Engineer: The target is large ribosomal subunit protein bL25 from Cutibacterium acnes: MADIIHLKAEQRTEFGKGAARRIRRDDKVPAVMYGHDHDPIHVTLDGHATLLALRTENPLLSIEIEGQKPMLALPKDVQRDVLKGFVRHVDLLTVRRGEKVDVNVALRITGESAPGTIAMTEFNEIEVQADLLNIPEVIEIDVTGLEAGTTIYLGDLKLPEGTSLLGDAEDVAATVAFPETEPVEDEESAGEDAQGESEEKAAKE

The starting nanobody, numbered sequentially, is: QLQLVESGGGLVQAGGSMRLSCAASRNIINYMMGWHRQAPGKQRELVAKIVRQFTFYADSVKGRFTISRDNTKNTVYLQMNSLKVEDTAVYYCAAIDIESGQRYWGQGTQVTVSS

Co-folded model of the target and the binder:
Amino acid sequence: MADIIHLKAEQRTEFGKGAARRIRRDDKVPAVMYGHDHDPIHVTLDGHATLLALRTENPLLSIEIEGQKPMLALPKDVQRDVLKGFVRHVDLLTVRRGEKVDVNVALRITGESAPGTIAMTEFNEIEVQADLLNIPEVIEIDVTGLEAGTTIYLGDLKLPEGTSLLGDAEDVAATVAFPETEPVEDEESAGEDAQGESEEKAAKE
Amino acid sequence: QLQLVESGGGLVQAGGSMRLSCAASRNIINYMMGWHRQAPGKQRELVAKIVRQFTFYADSVKGRFTISRDNTKNTVYLQMNSLKVEDTAVYYCAAIDIESGQRYWGQGTQVTVSS
């Protein structure tokens, strides 16, 4: 479900710190396009259009340089000003249609596990290989009805068509469990557990 | 100013191996690094480039040469295996500042492959 975002670009003819600063003053972003088996190309992009494009996770860009065939690219490194947050420079990795790419995709728990339980992920993101035109924004882990003691491994995840796991399928993706205790670090019921109580009393808070 | 100093060149027999090094005067993490070569009477040609983890090689050296970088030592390497007489040239280290596009060259190191 990835839309291709079209960005017009101009090949850079001036270089150096002064040239880069002038590009940004003209509301443009300096960028470099690189990939396997071609020389890098230095370009400028429209500042506003680039900012909008970068709001999409893993956006697929069509970079259009006048007089050249459009080139597909993914933003690979985005340098932002630490104080003001504007985009200072973008690395663009060129890609081809039909190519698979390695990307990090967020995990999200969906559904409700059995009453009284909670479900938690072990990772915020996992690395997958996906079709260039079908890079998922998120991989959902449906925990509906799962009971305490359930472990969901990376290999158990339902990946979108064209997406494959790059990590270890035996790693834990999520677990469903009863809350060990309410937040009793401060008190009460903790008195019933001989081991947990001794460590809690050492830590005050 | 970024300064580049090549080393490791010399004489080697055909079929042999050699590793070139390029030491940079400052951190190279935001530079495209590369090697070019120029044989007598010929134009300088690109041999290899590395930017981030992506590499590019000229067809004439694919499978025989490997470019790598060590950002902690600010050094770029060119491992050259299965050397041929036609690899004889002066090899130059190059760097391009990714943001500014400013290009820098080393002084070159001679590689001579004898038959």

Analyst: All structures and outcomes here are computed, not measured in experiments.

Engineer: The first trial is Ser100→Thr in the binder's CDR3. Ser100 makes backbone hydrogen bonds with target Arg12 and Gly16. Does the mutation reduce predicted binding?

Analyst: No, predicted binding holds, and the starting design remains the baseline. The variant's placement is too uncertain to say what threonine touches.

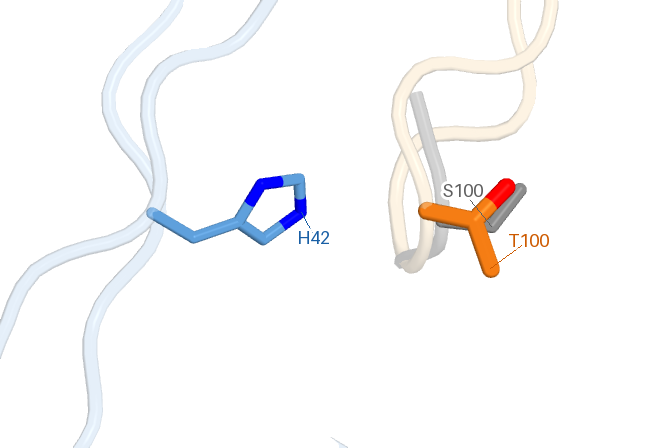
Ser100→Thr near target His42, with the old binder overlaid on the new pose, the old side chain gray, the new one orange and target residues blue. Here and below, any dashes link polar atoms that lie close in one sampled model; a bond that most other predictions lack is treated as absent in the text.

Engineer: Binder Arg52, in CDR2, forms salt bridges with target Asp77 and Asp91, while Gly101, in CDR3, grazes target Phe15 and His42. After Arg52→Tyr and Gly101→Ile, how well is the nanobody expected to bind?

Analyst: Probably about as well as before, so neither is kept. It docks differently, with Tyr52 against target Tyr34 and Ile101 against target Pro40 and His42. The new packing may offset the lost salt bridges.

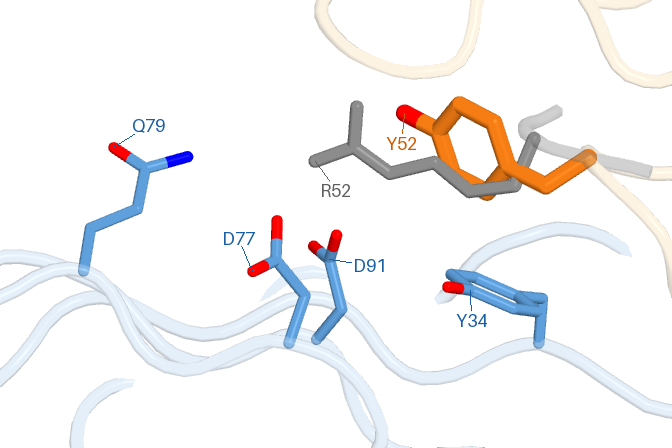
Arg52→Tyr with target Tyr34, Asp77, Gln79 and Asp91.

Engineer: In CDR3, Glu99 pairs with target Arg24 and Arg88, rests on His89 and hydrogen-bonds through its backbone to Arg12. What is the net effect of Glu99→Asn?

Analyst: A net gain in predicted binding, making this the baseline. Asn99 only brushes the target, around His42, Gln79 and His89 among others. Those salt bridges appear dispensable, but the contacts don't explain the gain.

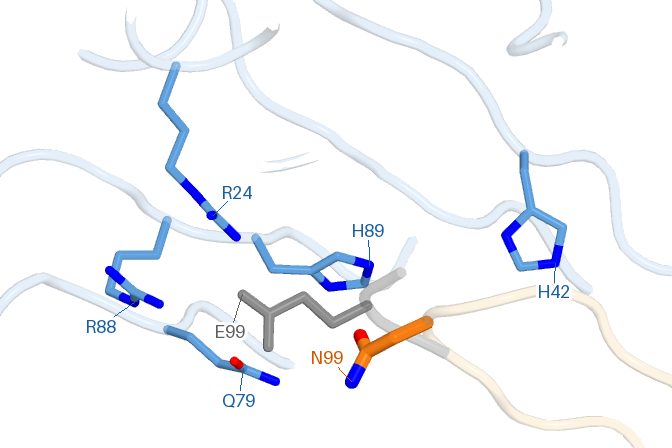
Glu99→Asn with target Arg24, His42, Gln79, Arg88 and His89.

Engineer: The backbone of Tyr57, in CDR2, hydrogen-bonds to target His36. Does Tyr57→His reduce predicted binding?

Analyst: Yes, it is predicted to, so tyrosine stays. No reliable pose emerges, which leaves the cause open.

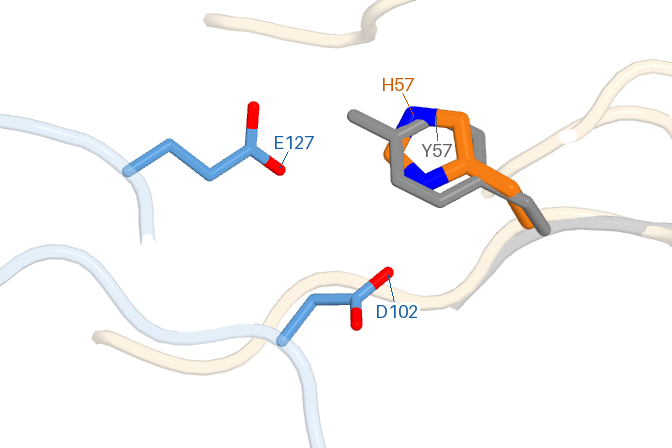
Tyr57→His with target Asp102 and Glu127, the old binder overlaid on the new pose.

Engineer: Phe54, in CDR2, lies against target Lys76 and Leu93, and binder Ser100 now just skims target Phe15 and His42. After Phe54→Leu and Ser100→Thr, how well is the nanobody expected to bind?

Analyst: Probably less well than before, so both are dropped. Leu54 keeps only target Leu93, while Thr100 makes backbone hydrogen bonds with target Arg12 and Gly16. Binder Lys49 loses its bonds to the target backbone at Gly35 and His38, and binder Ile96 leaves target Pro40. Losing the aromatic ring may loosen this patch, though the two mutations aren't separated here.

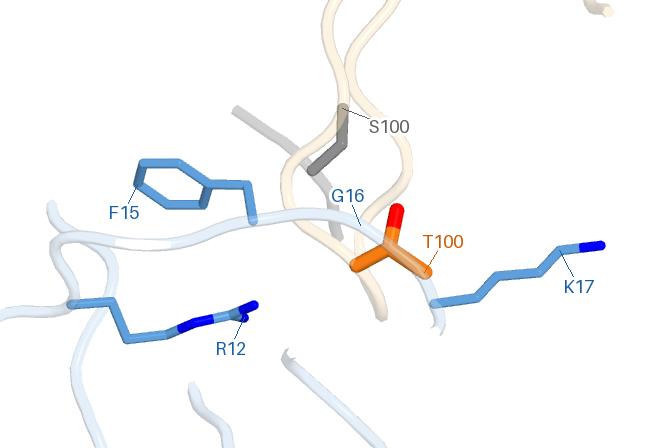
Ser100→Thr with target Arg12, Phe15, Gly16 and Lys17.

Engineer: Met32, in CDR1, sits against target Tyr34 and Pro40. What is the net effect of combining Met32→Glu with Ser100→Thr, at that lightly engaged serine?

Analyst: A net gain in predicted binding, and both enter the baseline. Glu32 still touches target Pro40, despite the like charge of Asp39 nearby, and Thr100 has no lasting contact. The pose shifts: binder Lys49 meets target His36, and binder Arg52 trades its salt bridges for packing and a hydrogen bond with target Tyr34. That rearrangement may be the benefit, but neither mutation can take sole credit.

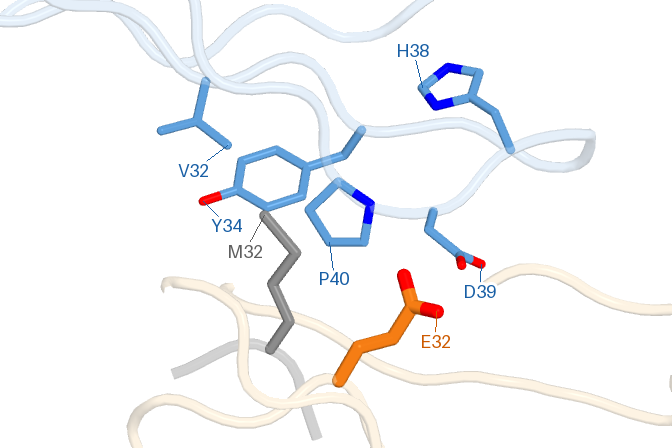
Met32→Glu with target Val32, Tyr34, His38, Asp39 and Pro40.

Engineer: Binder Tyr57 still has its backbone bond to target His36. Does Tyr57→Ser reduce predicted binding?

Analyst: No, predicted binding holds, and the baseline is unchanged. Ser57 hardly reaches target His36, while binder Phe54 picks up target Asp91. The tyrosine ring seems unnecessary here, so its loss alone probably doesn't explain the earlier histidine result.

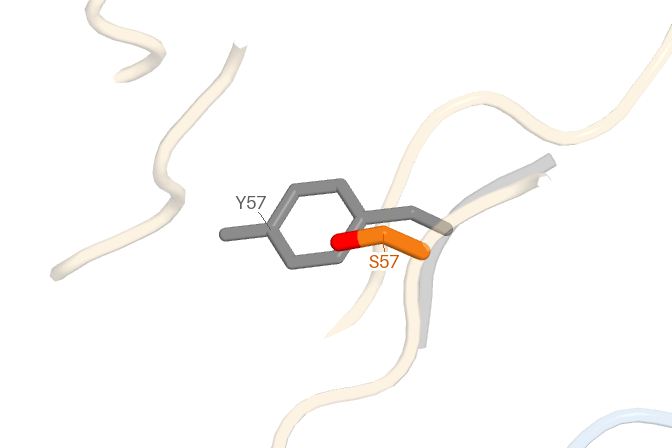
Tyr57→Ser, with no target residue near enough to draw.

Engineer: In CDR3, Ile96 touches target Asp39, and Ile98 rests on target Pro40 with a backbone hydrogen bond to His42. After Ile96→Arg and Ile98→Leu, how well is the nanobody expected to bind?

Analyst: Probably far less well than before, so both are rejected. Yet Arg96 forms a salt bridge with target Asp39, and Leu98 preserves isoleucine's contacts. The cost may lie elsewhere: binder Lys49 stops packing against target His36, and binder Arg52 swaps its hydrogen bond to target Tyr34 for a salt bridge with Asp91. Either mutation could be responsible.

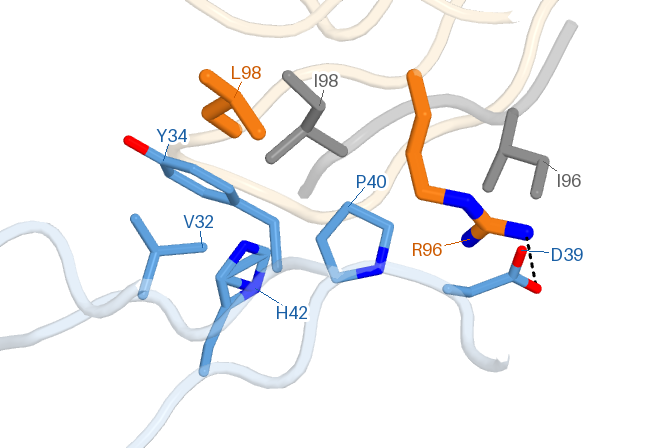
Ile96→Arg and Ile98→Leu with target Tyr34, Asp39, Pro40 and His42.

Engineer: Gln53, in CDR2, grazes target Lys76, and binder Asn99 grazes target Phe15 and His42. What is the net effect of Gln53→His with Asn99→Val?

Analyst: A net loss in predicted binding, so the baseline stands. His53 finds no stable partner, although the backbone of Val99 hydrogen-bonds to target His42. Binder Arg52 again gives up its bond to target Tyr34 and pairs with Asp91, which may contribute.

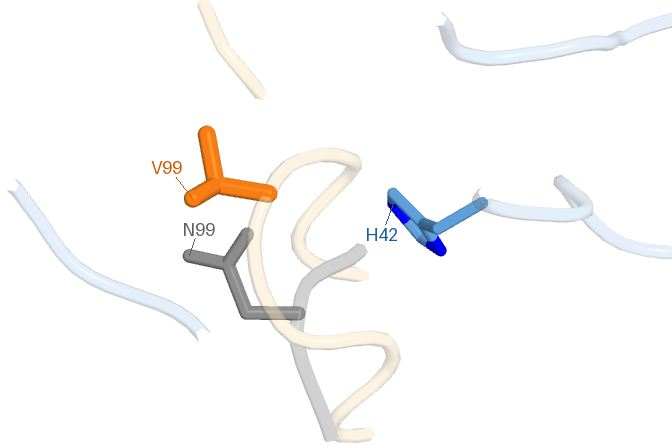
Asn99→Val with target His42.

Engineer: Back at binder Ile96, which lies against target Asp39, does Ile96→Tyr reduce predicted binding?

Analyst: No, it increases predicted binding, and Tyr96 joins the baseline. It covers both target Asp39 and Pro40. Aromatic rings often stack well on proline, so broader packing over this loop is a plausible reason.

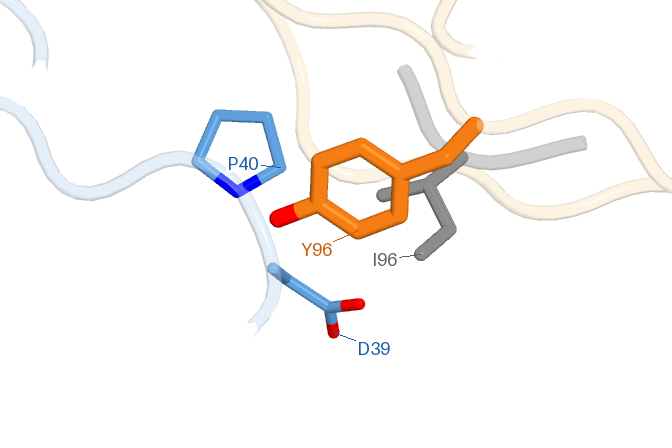
Ile96→Tyr with target Asp39 and Pro40.

Engineer: Binder Asn99 remains in glancing contact with target Phe15 and His42. After the reversal Asn99→Glu, how well is the nanobody expected to bind?

Analyst: Probably about as well as before, so asparagine stays. Glu99 skims the same two residues without recovering its original salt bridges. Elsewhere, binder Leu46 meets target His36, and binder Gln53 bonds to the backbone of target Lys76. Asparagine's earlier advantage seems to depend on the surrounding sequence and pose.

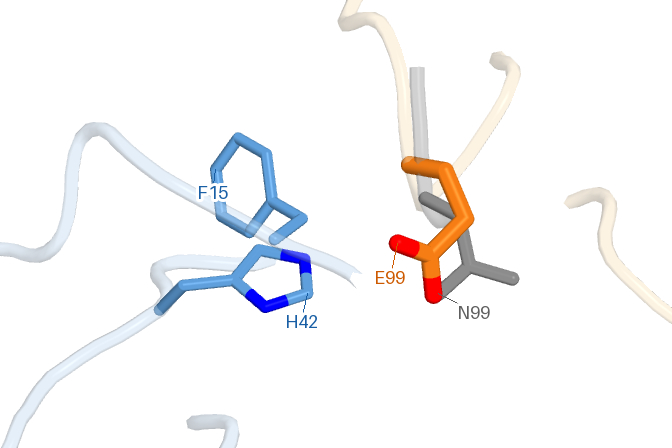
Asn99→Glu with target Phe15 and His42.

Engineer: Phe56, in CDR2, nestles among target Tyr34, Gly35, His36 and Leu93. What is the net effect of altering the baseline with Phe56→Ser?

Analyst: A large net loss in predicted binding, and the mutation is discarded. The binder adopts a different pose, with Ser56 hydrogen-bonded to target Asp39. A small polar side chain probably cannot fill the space the ring occupies.

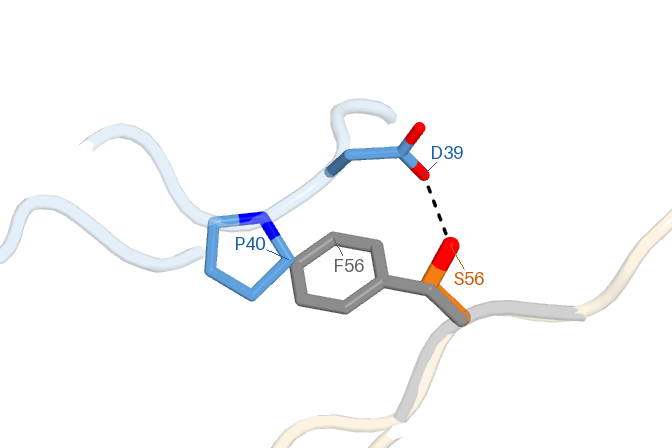
Phe56→Ser with target Asp39 and Pro40, the old binder overlaid on the new pose.

Engineer: With that same ring against target Tyr34, Gly35, His36 and Leu93, does Phe56→Asp reduce predicted binding?

Analyst: Yes, predicted binding falls sharply, so phenylalanine stays. Asp56 hydrogen-bonds to target His36 but sits near the negative Asp37. The pose shifts, and binder Arg52 leaves target Tyr34 for Asp91. Repulsion may add to the cost, but serine fares badly too, so the missing aromatic packing is the likelier shared cause.

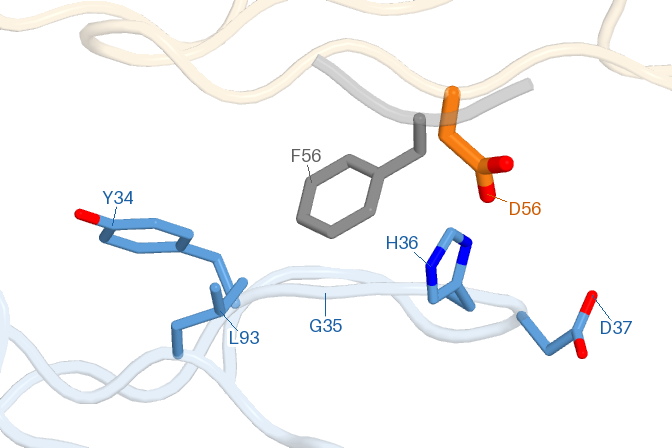
Phe56→Asp with target Tyr34, Gly35, His36, Asp37 and Leu93.

Engineer: Binder Tyr96 covers target Asp39 and Pro40, and Arg103, also in CDR3, forms a salt bridge with that aspartate. After Tyr96→His and Arg103→Asn, how well is the nanobody expected to bind?

Analyst: Probably far less well than before, and neither is carried forward. In a different pose, His96 lies against target Phe15 and His42, and Asn103 has no consistent contact. Removing both holds on target Asp39 may release that loop, though each mutation's share is unknown.

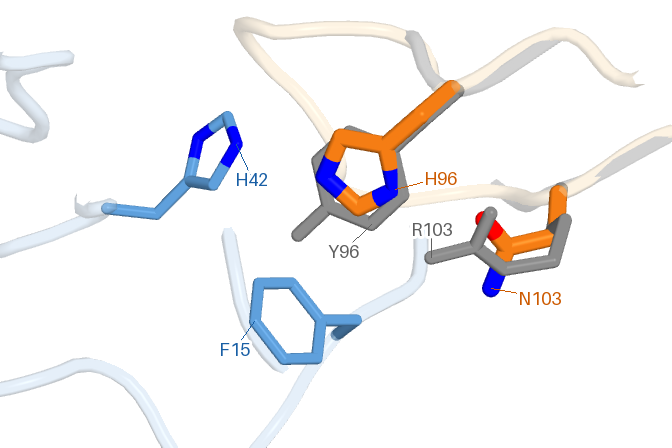
Tyr96→His and Arg103→Asn with target Phe15 and His42, the old binder overlaid on the new pose.

Engineer: Binder Phe54 now spans target Tyr34, Lys76 and Leu93. What is the net effect of Phe54→Thr?

Analyst: A large net loss in predicted binding, so the baseline keeps phenylalanine. Thr54 reaches only target Tyr34. Binder Arg52, Tyr57 and Ile98 also lose their hydrogen bonds to target Tyr34, His36 and His42, respectively. Threonine is probably too small to bridge this surface, a reading consistent with the earlier leucine variant.

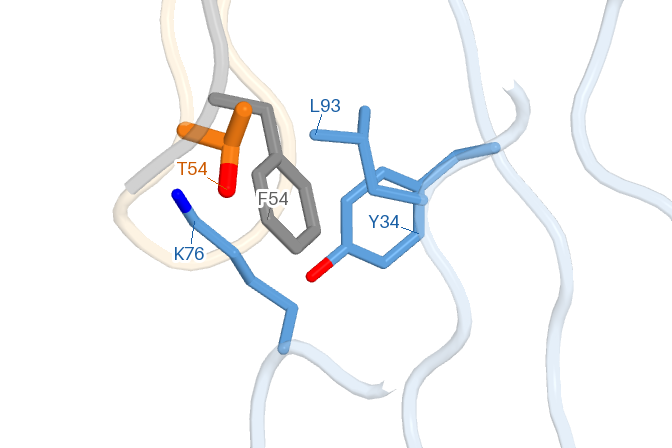
Phe54→Thr with target Tyr34, Lys76 and Leu93.

Engineer: Which design comes out best overall?

Analyst: The one carrying Met32→Glu, Ile96→Tyr, Glu99→Asn and Ser100→Thr. It is predicted to bind far better than the start, with moderate confidence in the modelled interface. Its sequence is: QLQLVESGGGLVQAGGSMRLSCAASRNIINYEMGWHRQAPGKQRELVAKIVRQFTFYADSVKGRFTISRDNTKNTVYLQMNSLKVEDTAVYYCAAYDINTGQRYWGQGTQVTVSS

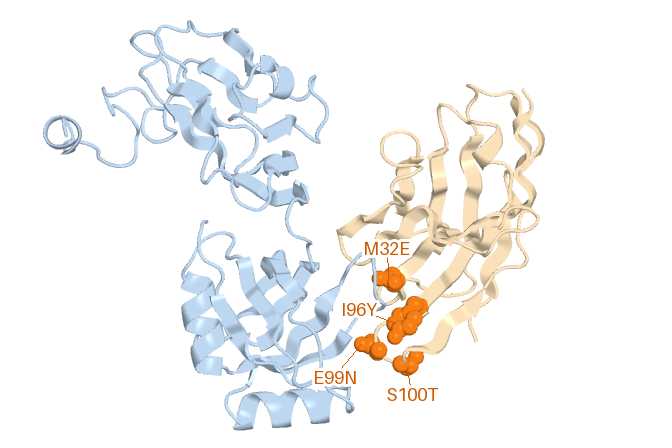
The whole final complex, with the target pale blue, the binder pale orange and side chains that differ from the start as orange spheres.

Engineer: What does this target want from a binder?

Analyst: The predictions favor aromatic packing over the target's Tyr34, Lys76 and Leu93, all in strands, and the loop from Gly35 to Pro40. Phenylalanines at binder positions 54 and 56 have the clearest support, followed by tyrosine at 96 over target Asp39 and Pro40.

Around those rings, the model has binder Lys49 bonding to the target loop's backbone, binder Val51 and Arg52 on target Tyr34, binder Ile98 on target Pro40, and binder Arg103 paired with target Asp39. No trial isolates their contributions. Binder Glu32 and Thr100 are favored as a pair, while positions 57 and 99 tolerate some changes.

The predictions argue against small or polar replacements for either phenylalanine, histidine at 57, and giving up binder Tyr96 and Arg103 together. Nor do they reliably reward salt bridges: several poorer variants pair binder Arg52 with target Asp91 while losing its hydrogen bond to target Tyr34.